The target was a predicted Zn-dependent hydrolase from Deinococcus: MGAGRELPEDYADILGVCDRLRQAQLTNAQTRWGSCTAGGVIRLHWALARAPREVAAYVSLHEAAHLLELNHSPRYWAHVTCHMPDHARWRGWLREHGPGLGRL

The starting antibody Fv, with heavy (HC) and light (LC) chains each numbered sequentially, was: VH: EVQLVESGGGLVQPGGSLRLSCAASGFTLSKYPMSWVRQAPGKGLEWVSVIYYFGNTYYADSVKGRFTISRHNSKNTLYLQMNSLRAEDTAVYYCARLSLPRPVWGQGTTVTVSS VL: DIVMTQSPSFLSASVGDRVTITCRASQGIGYNLAWYQQKPGKAPKLLIYAADALASGVPSRFSGSGSGTEFTLTISSLQPEDFATYYCQQFSSSGPRTFGQGTKLEIK

Computed backbone of the complex, before any changes:
Amino acid sequence: MGAGRELPEDYADILGVCDRLRQAQLTNAQTRWGSCTAGGVIRLHWALARAPREVAAYVSLHEAAHLLELNHSPRYWAHVTCHMPDHARWRGWLREHGPGLGRL
Amino acid sequence: EVQLVESGGGLVQPGGSLRLSCAASGFTLSKYPMSWVRQAPGKGLEWVSVIYYFGNTYYADSVKGRFTISRHNSKNTLYLQMNSLRAEDTAVYYCARLSLPRPVWGQGTTVTVSS
Amino acid sequence: DIVMTQSPSFLSASVGDRVTITCRASQGIGYNLAWYQQKPGKAPKLLIYAADALASGVPSRFSGSGSGTEFTLTISSLQPEDFATYYCQQFSSSGPRTFGQGTKLEIK
């Protein structure tokens, strides 16, 4: 309940778009760690609770930036990099250790 | 209203120390990348230091080893501890929330390093 | 640290002129560049972020371009309120957020 909702709400606040975040949910999706719909629903994979806090924050920031930019444009990445310059480290951690957190 | 208010500037001798404070209101300071930026008289902006959400810090080469950025979350305050001060550190020091797309700047506090 | 070098350092121009200011990064920074305007006694104002995105409330005569190591700020038709000092700033994944040395734009 708390961890999945708290991180997306924190990053929506940081990005100044709390009014665009309608709902934060957990997911068991097989192909991704997070998602954000055009309607403002952010979903995070439940297994992120087993990851380092920075990894969960990275996924939350990655999805919350979609409240501003739906595609992975340079503008999208500027929001991510501005707030978490080391985001590539945590993306790499997920690539290497993500399968070990649970079935994805 | 979002505000940043710097304090703690003053006159100090070379080799001395000074601690700057920046009180934030209208937002939670620890959630944002927070920076110190300085501007020497008649000169341009020079980034000094930043602290990010998880506490990772970075410094300009000119101040590494002498300056320390920190924050006190319950006081909603950013700090810059300046040690081993040099004449070239003389500047107005700004506290800044350099968060895109809505950065916020303080009014600045003046540090003068002179014998 | 990534060094940001602006050119020119000083520029004299007339109202109505097209003005171009360049910024070069010592290492590739992708699109992670912002442009600020500063007038005497005032805080810097964000003009452009992500190299080419116009900040809210900024007139459309301002535009940005570039990526990697070379970036350009353009004012298509200079207005009296545009006489100021302009700074580029990088915010790449390296962590530091260095500024260029500035370009002072003066009335001719």
């Amino acid at each position: 309940m708390g961890a999945g909702r708290e991180l997306p709400e924190d990053y929506a606040d940081i990005l100044g778009v709390c009014d665009r975040l309608r709902q934060a949910q957990l997911t068991n999706a097989q192909t991704r760690w997070g998602s954000c719909t055009a309607g403002g629903v952010i979903r995070l994979h439940w297994a992120l609770a087993r990851a380092p806090r920075e990894v969960a924050a990275y996924v939350s920031l990655h999805e919350a930036a979609h409240l501003l930019e739906l595609n992975h444009s340079p503008r999208y990445w500027a929001h991510v990099t501005c707030h978490m310059p080391d985001h590539a480290r945590w993306r790499g951690w997920l690539r290497e250790h993500g399968p070990g957190l649970g079935r994805l | 209203e979002v505000q940043l208010v710097e304090s703690g500037g003053g006159l100090v001798q070379p080799g001395g120390s000074l601690r700057l404070s920046c009180a934030a209101s209208g937002f939670t300071l620890s959630k944002y990348p927070m920076s110190w930026v300085r501007q020497a008289p008649g000169k341009g902006l020079e980034w000094v230091s930043v602290i990010y959400y998880f506490g990772n810090t970075y410094y300009a080469d000119s101040v590494k080893g002498r300056f320390t950025i920190s924050r006190h979350n319950s006081k909603n305050t950013l700090y810059l501890q300046m040690n081993s001060l040099r004449a070239e550190d003389t500047a107005v020091y700004y506290c800044a929330r350099l968060s895109l797309p809505r950065p916020v700047w303080g009014q600045g506090t003046t540090v003068t390093v002179s014998s | 640290d990534i060094v940001m070098t602006q050119s020119p350092s000083f520029l004299s121009a007339s109202v109505g002129d097209r003005v171009t200011i360049t910024c070069r990064a010592s290492q590739g920074i992708g699109y992670n560049l912002a442009w600020y305007q500063q007038k005497p006694g005032k805080a810097p104002k964000l003009l452009i972020y992500a190299a080419d995105a116009l900040a809210s409330g900024v007139p459309s005569r301002f535009s940005g371009s570039g990526s990697g190591t070379e970036f350009t700020l353009t004012i298509s038709s200079l207005q009296p309120e545009d006489f100021a000092t302009y700074y580029c700033q990088q915010f790449s994944s390296s962590g530091p957020r260095t500024f260029g040395q500035g370009t002072k734009l003066e009335i001719k």

All structures and outcomes here were computed, and none was measured in the lab.

Model output for HC Tyr52Gln + HC Pro101Ser + LC Ser93Asn showed impaired binding, so the starting design stayed. HC Gln52 still lay against target Pro85, but HC Ser101 gave up the proline's contact with target His79, and HC Ser99 lost its hydrogen bond to target His83. Those losses may have mattered more than LC Asn93, which remained peripheral.

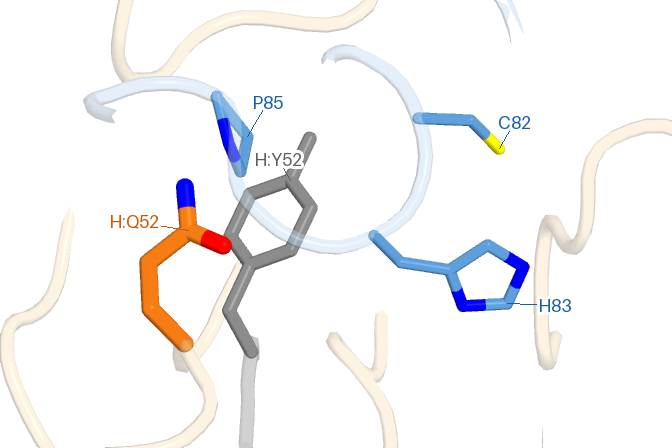
HC Tyr52Gln near target Cys82, His83 and Pro85, with the old side chain gray, the new one orange and the target blue. These views use one predicted model apiece and draw its polar contacts as dashes; the discussion ignores those that don't recur across predictions.

Predicted binding strength for the LC Ser93Thr mutant seemed level with the starting design. Like serine, threonine only grazed target Thr81 and Pro85, so its extra methyl group apparently added little. The edit was not kept.

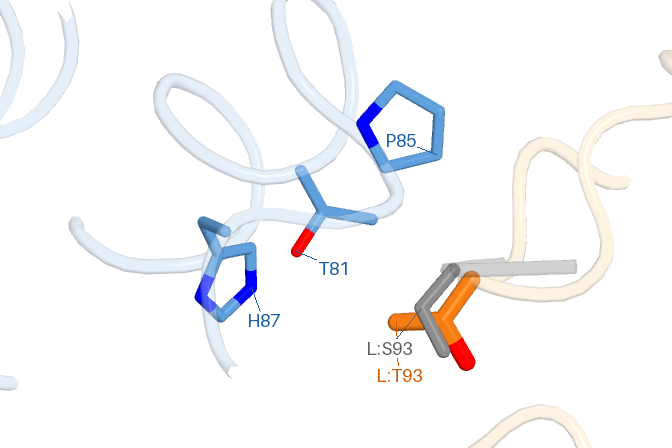
LC Ser93Thr near target Thr81, Pro85 and His87.

Versus the starting design, HC Tyr53Arg was predicted to bind better, and it became the best design so far. The tyrosine had rested on target Tyr11 and Ile14. Arginine stayed against Tyr11, hydrogen-bonded to it and formed a salt bridge with target Glu6. These gains probably outweighed repulsion from the target's own Arg53 nearby.

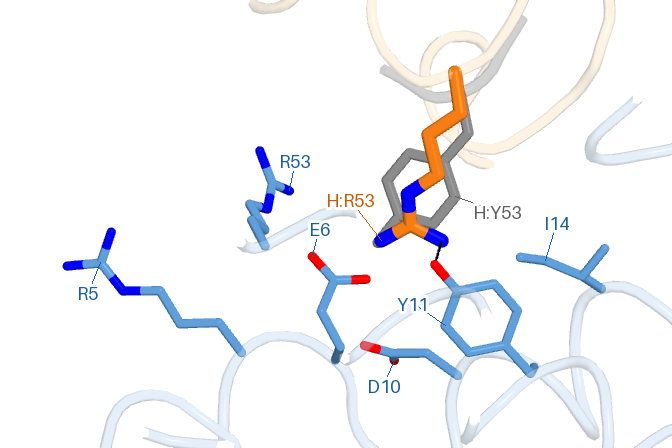
HC Tyr53Arg among target Glu6, Tyr11, Ile14 and Arg53.

For the HC Lys31Trp mutant, the computed affinity improved, and the edit was carried forward. Lysine had formed a salt bridge with target Asp10 and touched Ile14. Tryptophan spread across target Gly4, Glu6, Asp10, Tyr11 and Ile14. Covering that surface with a broad ring seemed worth more than the charge pair, even though HC Arg53 lost its hold on target Tyr11.

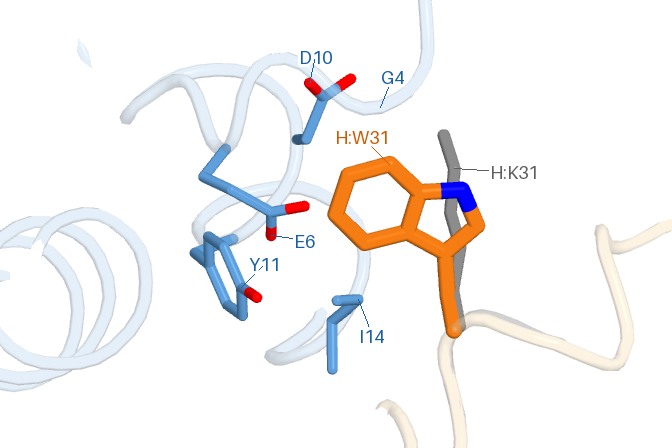
HC Lys31Trp with target Gly4, Glu6, Asp10, Tyr11 and Ile14.

Model output for HC Leu100Trp + LC Tyr49Lys + LC Asp52Ser pointed to greatly impaired binding, and the mutant was dropped. Previously, the leucine had sat on target Ala78 and Cys82, the tyrosine had met target His79, and the aspartate had paired with target Arg75. The mutant could not be placed reliably, so crowding and lost charge complementarity were only possible explanations.

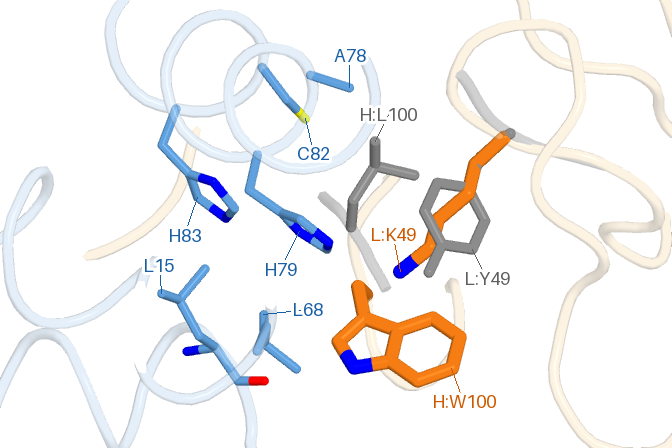
HC Leu100Trp + LC Tyr49Lys laid onto the earlier pose, near target Ala78, His79 and Cys82.

Modelled binding for HC Tyr32Asn + HC Ser99Ala + LC Arg97Gln seemed level with the best design so far, which stayed. The new HC residues still met target Ile14 and His83, respectively. LC Gln97 lost the arginine's hydrogen bond to the target Cys82 backbone, perhaps offset by a new one between the HC Leu100 backbone and target His83.

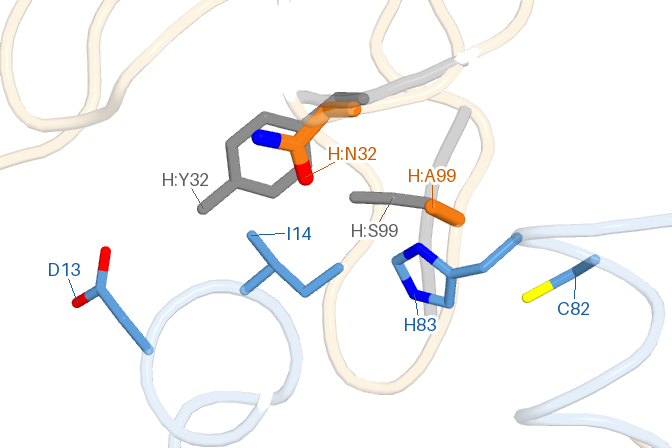
HC Tyr32Asn + HC Ser99Ala near target Ile14 and His83.

Versus the best design so far, LC Pro96Thr was expected to bind about equally well, and it was set aside. Neither residue made lasting contact with the target, and HC Pro101 left target His79 at no apparent cost.

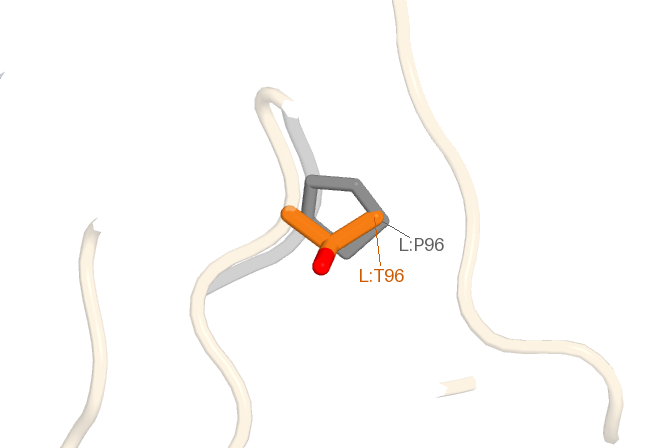
LC Pro96Thr, with no target residue close enough to draw.

For the HC Arg53Phe mutant, the predicted affinity declined sharply, so arginine stayed. Phenylalanine leaned on target Arg5 but could not replace the salt bridge to target Glu6. HC Trp31 and HC Phe54 also lost contact with that glutamate, suggesting that the charge pair had organized the surrounding packing.

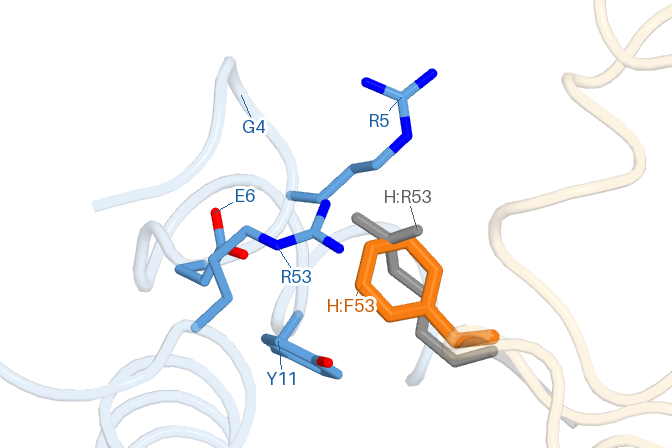
HC Arg53Phe near target Arg5, Glu6 and Tyr11.

Model output for HC Trp31Ser + HC Phe54Trp + HC Asn56Arg showed much weaker binding, and the edits were discarded. HC Ser31 merely brushed target Ile14, and the pose shifted. HC Trp54 kept most of the phenylalanine's contacts, and HC Arg56 gained a salt bridge to target Asp86, though close to the positive target Arg89. Losing the ring at HC 31 was a plausible cause, but was not isolated.

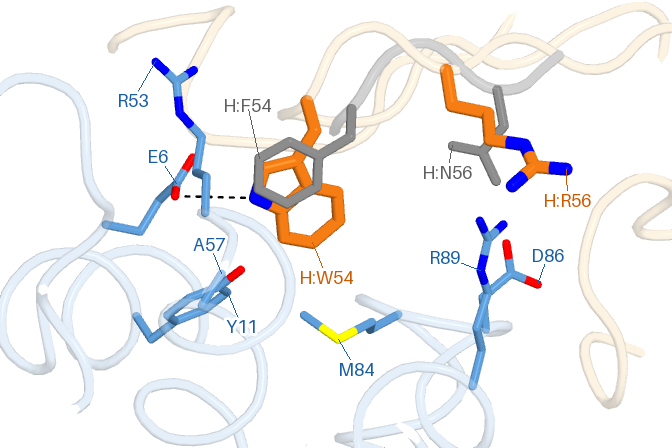
HC Phe54Trp + HC Asn56Arg near target Ala57, Met84, Asp86 and Arg89.

Computed binding strength for HC Pro101Leu seemed unchanged, and proline was retained. Leucine kept the contact with target His79 and traded target Leu15 for Leu68, apparently an even exchange of hydrophobic partners.

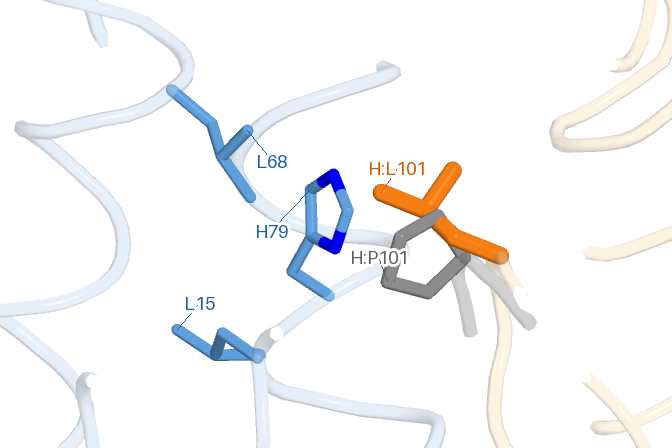
HC Pro101Leu with target Leu15, Leu68 and His79.

Versus the best design so far, HC Gly55Asp + LC Pro96Thr + LC Arg97Trp was predicted to bind better, and all three edits were kept. LC Trp97 packed against target Cys82, replacing the arginine's hydrogen bond to its backbone. HC Tyr52 gained contact with target His83, while HC Leu100 reached target His79 and made a backbone hydrogen bond to His83. Neither HC Asp55 nor LC Thr96 steadily touched the target, and the latter had been neutral alone. Tryptophan was therefore a likely contributor, though an indirect effect of the other edits remained possible.

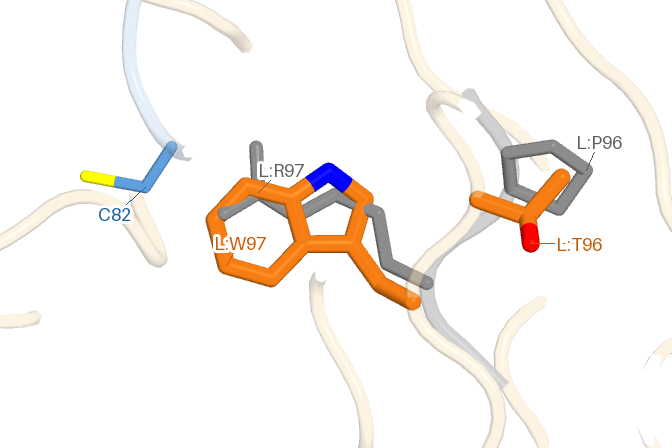
LC Arg97Trp + LC Pro96Thr with target Cys82.

For HC Tyr52Ile + LC Tyr31Ser + LC Asp52Val, the modelled affinity declined, and the mutant was dropped. HC Ile52 touched target Pro85 and Asp86 but lacked the ring's contact with target His83, a possible cost. LC Ser31 still met target Pro74, while LC Val52 lost the aspartate's glancing contact with the oppositely charged target Arg75.

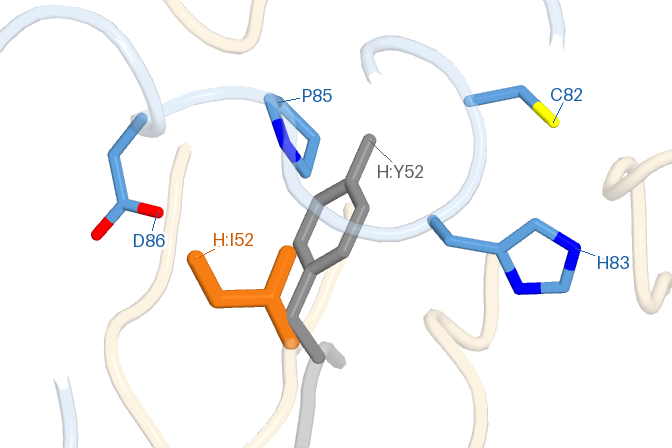
HC Tyr52Ile near target His83, Pro85 and Asp86.

Model output for LC Ser93Pro showed essentially unaltered binding, so serine stayed. Proline settled against target Thr81, which serine had only skimmed, but closer packing at this edge brought no evident benefit.

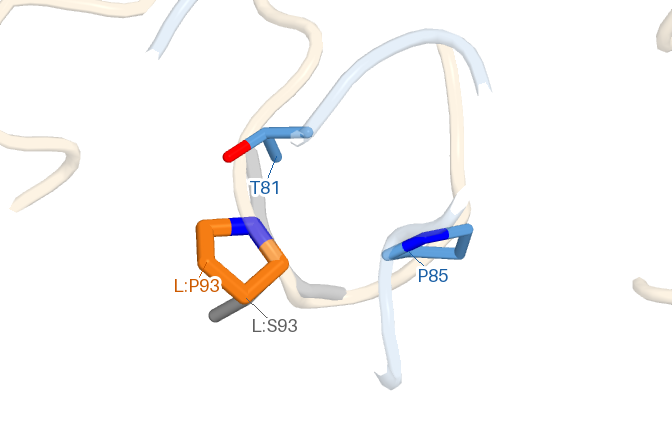
LC Ser93Pro beside target Thr81 and Pro85.

Predicted binding for LC Tyr31Arg seemed on a par with the best design so far, and the edit was left out. Arginine lay on target Pro74 as tyrosine had, suggesting that this contact did not require an aromatic ring.

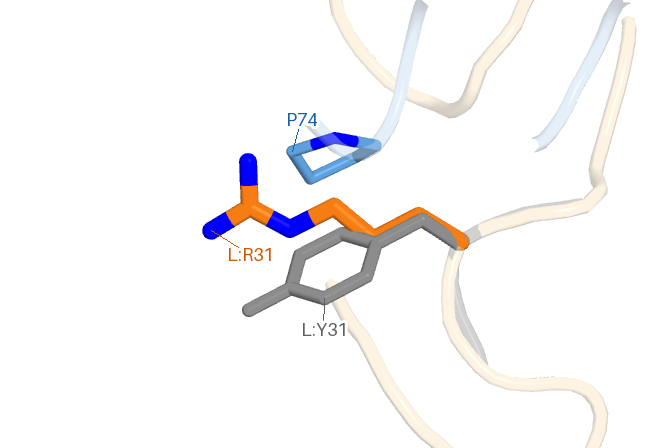
LC Tyr31Arg beside target Pro74.

Versus the best design so far, HC Tyr32Ala + LC Tyr49Trp + LC Phe91Tyr was expected to bind worse, and it was not adopted. The small HC Ala32 scarcely reached target Ile14. Both LC rings kept their partners, and LC Trp49 added target Ala78, while HC Leu100 lost target Ala78 and His79. The larger ring may have displaced the leucine, though no single edit could be blamed.

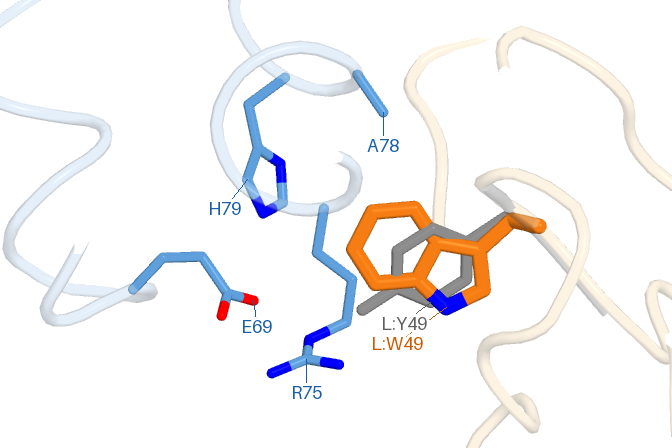
LC Tyr49Trp near target Arg75, Ala78 and His79.

For HC Tyr58Phe + HC Ser99Asn + LC Tyr49Pro, the computed affinity fell, and the edits were dropped. HC Phe58 stayed marginal, but LC Pro49 lost the tyrosine's packing against target Arg75 and His79. HC Asn99 slipped off target His83, which also lost its hydrogen bond with the HC Leu100 backbone. A looser fit along this target helix probably explained the decline.

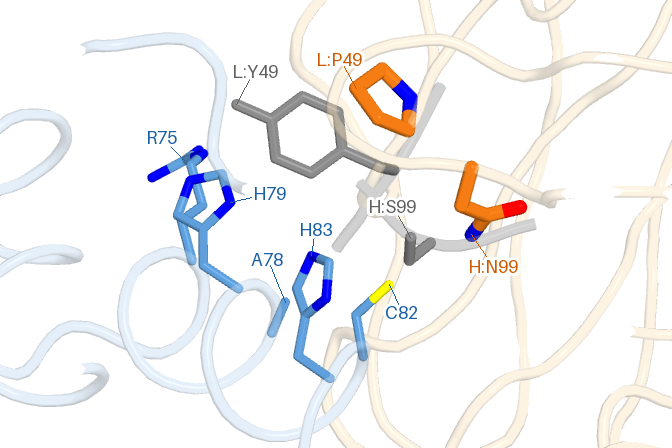
HC Ser99Asn + LC Tyr49Pro near target Arg75, His79, Cys82 and His83.

Model output for HC Trp31Lys + HC Tyr52Gly + HC Ser99Asp indicated severely impaired binding, and the mutant was discarded. HC Lys31 regained the salt bridge to target Asp10 but lost the ring's broad packing, and HC Arg53 switched from target Glu6 to Asp10. HC Gly52 had no side chain to cover target His83 and Pro85, although HC Asp99 still met that histidine. The new charge pairs apparently could not make up for the missing rings.

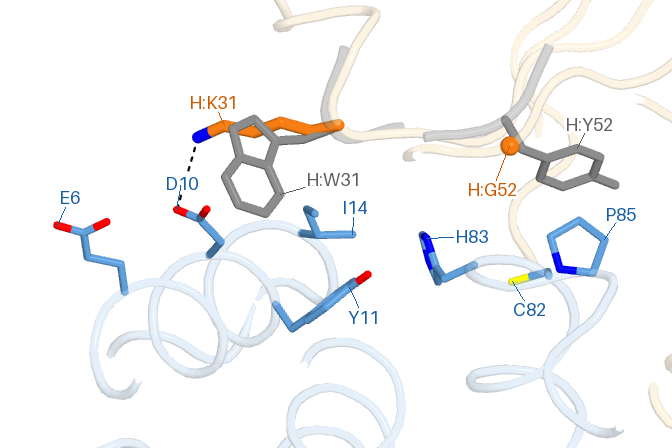
HC Trp31Lys + HC Tyr52Gly near target Glu6, Asp10, His83 and Pro85.

Predicted binding strength for HC Leu100Gly seemed lower than for the best design so far, so leucine stayed. It had nestled against target Ala78, His79 and Cys82, with its backbone hydrogen-bonded to target His83. Glycine made only faint contact and lost that bond, suggesting that this patch needed a hydrophobic side chain to fill it.

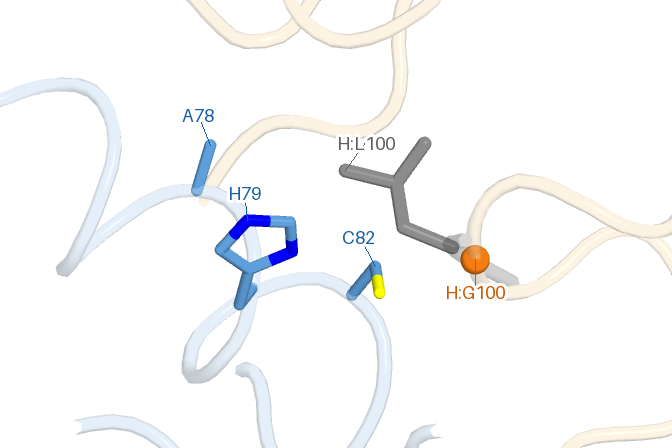
HC Leu100Gly with target Ala78, His79 and Cys82.

The best design overall carried HC Lys31Trp + HC Tyr53Arg + HC Gly55Asp + LC Pro96Thr + LC Arg97Trp. It had a confidently modelled interface and was predicted to bind far better than the start: VH: EVQLVESGGGLVQPGGSLRLSCAASGFTLSWYPMSWVRQAPGKGLEWVSVIYRFDNTYYADSVKGRFTISRHNSKNTLYLQMNSLRAEDTAVYYCARLSLPRPVWGQGTTVTVSS VL: DIVMTQSPSFLSASVGDRVTITCRASQGIGYNLAWYQQKPGKAPKLLIYAADALASGVPSRFSGSGSGTEFTLTISSLQPEDFATYYCQQFSSSGTWTFGQGTKLEIK

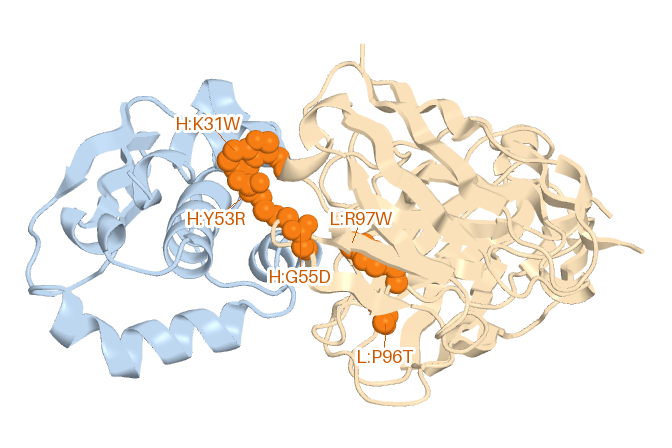
The final complex, with the target pale blue, the binder pale orange and the changed side chains as orange spheres.

The predictions favored a binder that held two regions of this target. Around target Glu6, Asp10 and Tyr11, they called for a broad aromatic at HC 31 and a positive arginine at HC 53 to pair with the glutamate. Along the target helix from Arg75 to His83, they favored leucine at HC 100. Single edits supported each of these choices. Evidence for tryptophan at LC 97 and tyrosines at HC 52 and LC 49 was less direct, because it came from combined edits.

LC 31, LC 93, LC 96 and HC 101 tolerated the single substitutions tried, without gain. The changes to avoid, by these predictions, were replacing HC Arg53 with an uncharged ring, stripping the side chain from HC Leu100, and trading well-packed aromatics for small or charged residues, even when that offered a new salt bridge.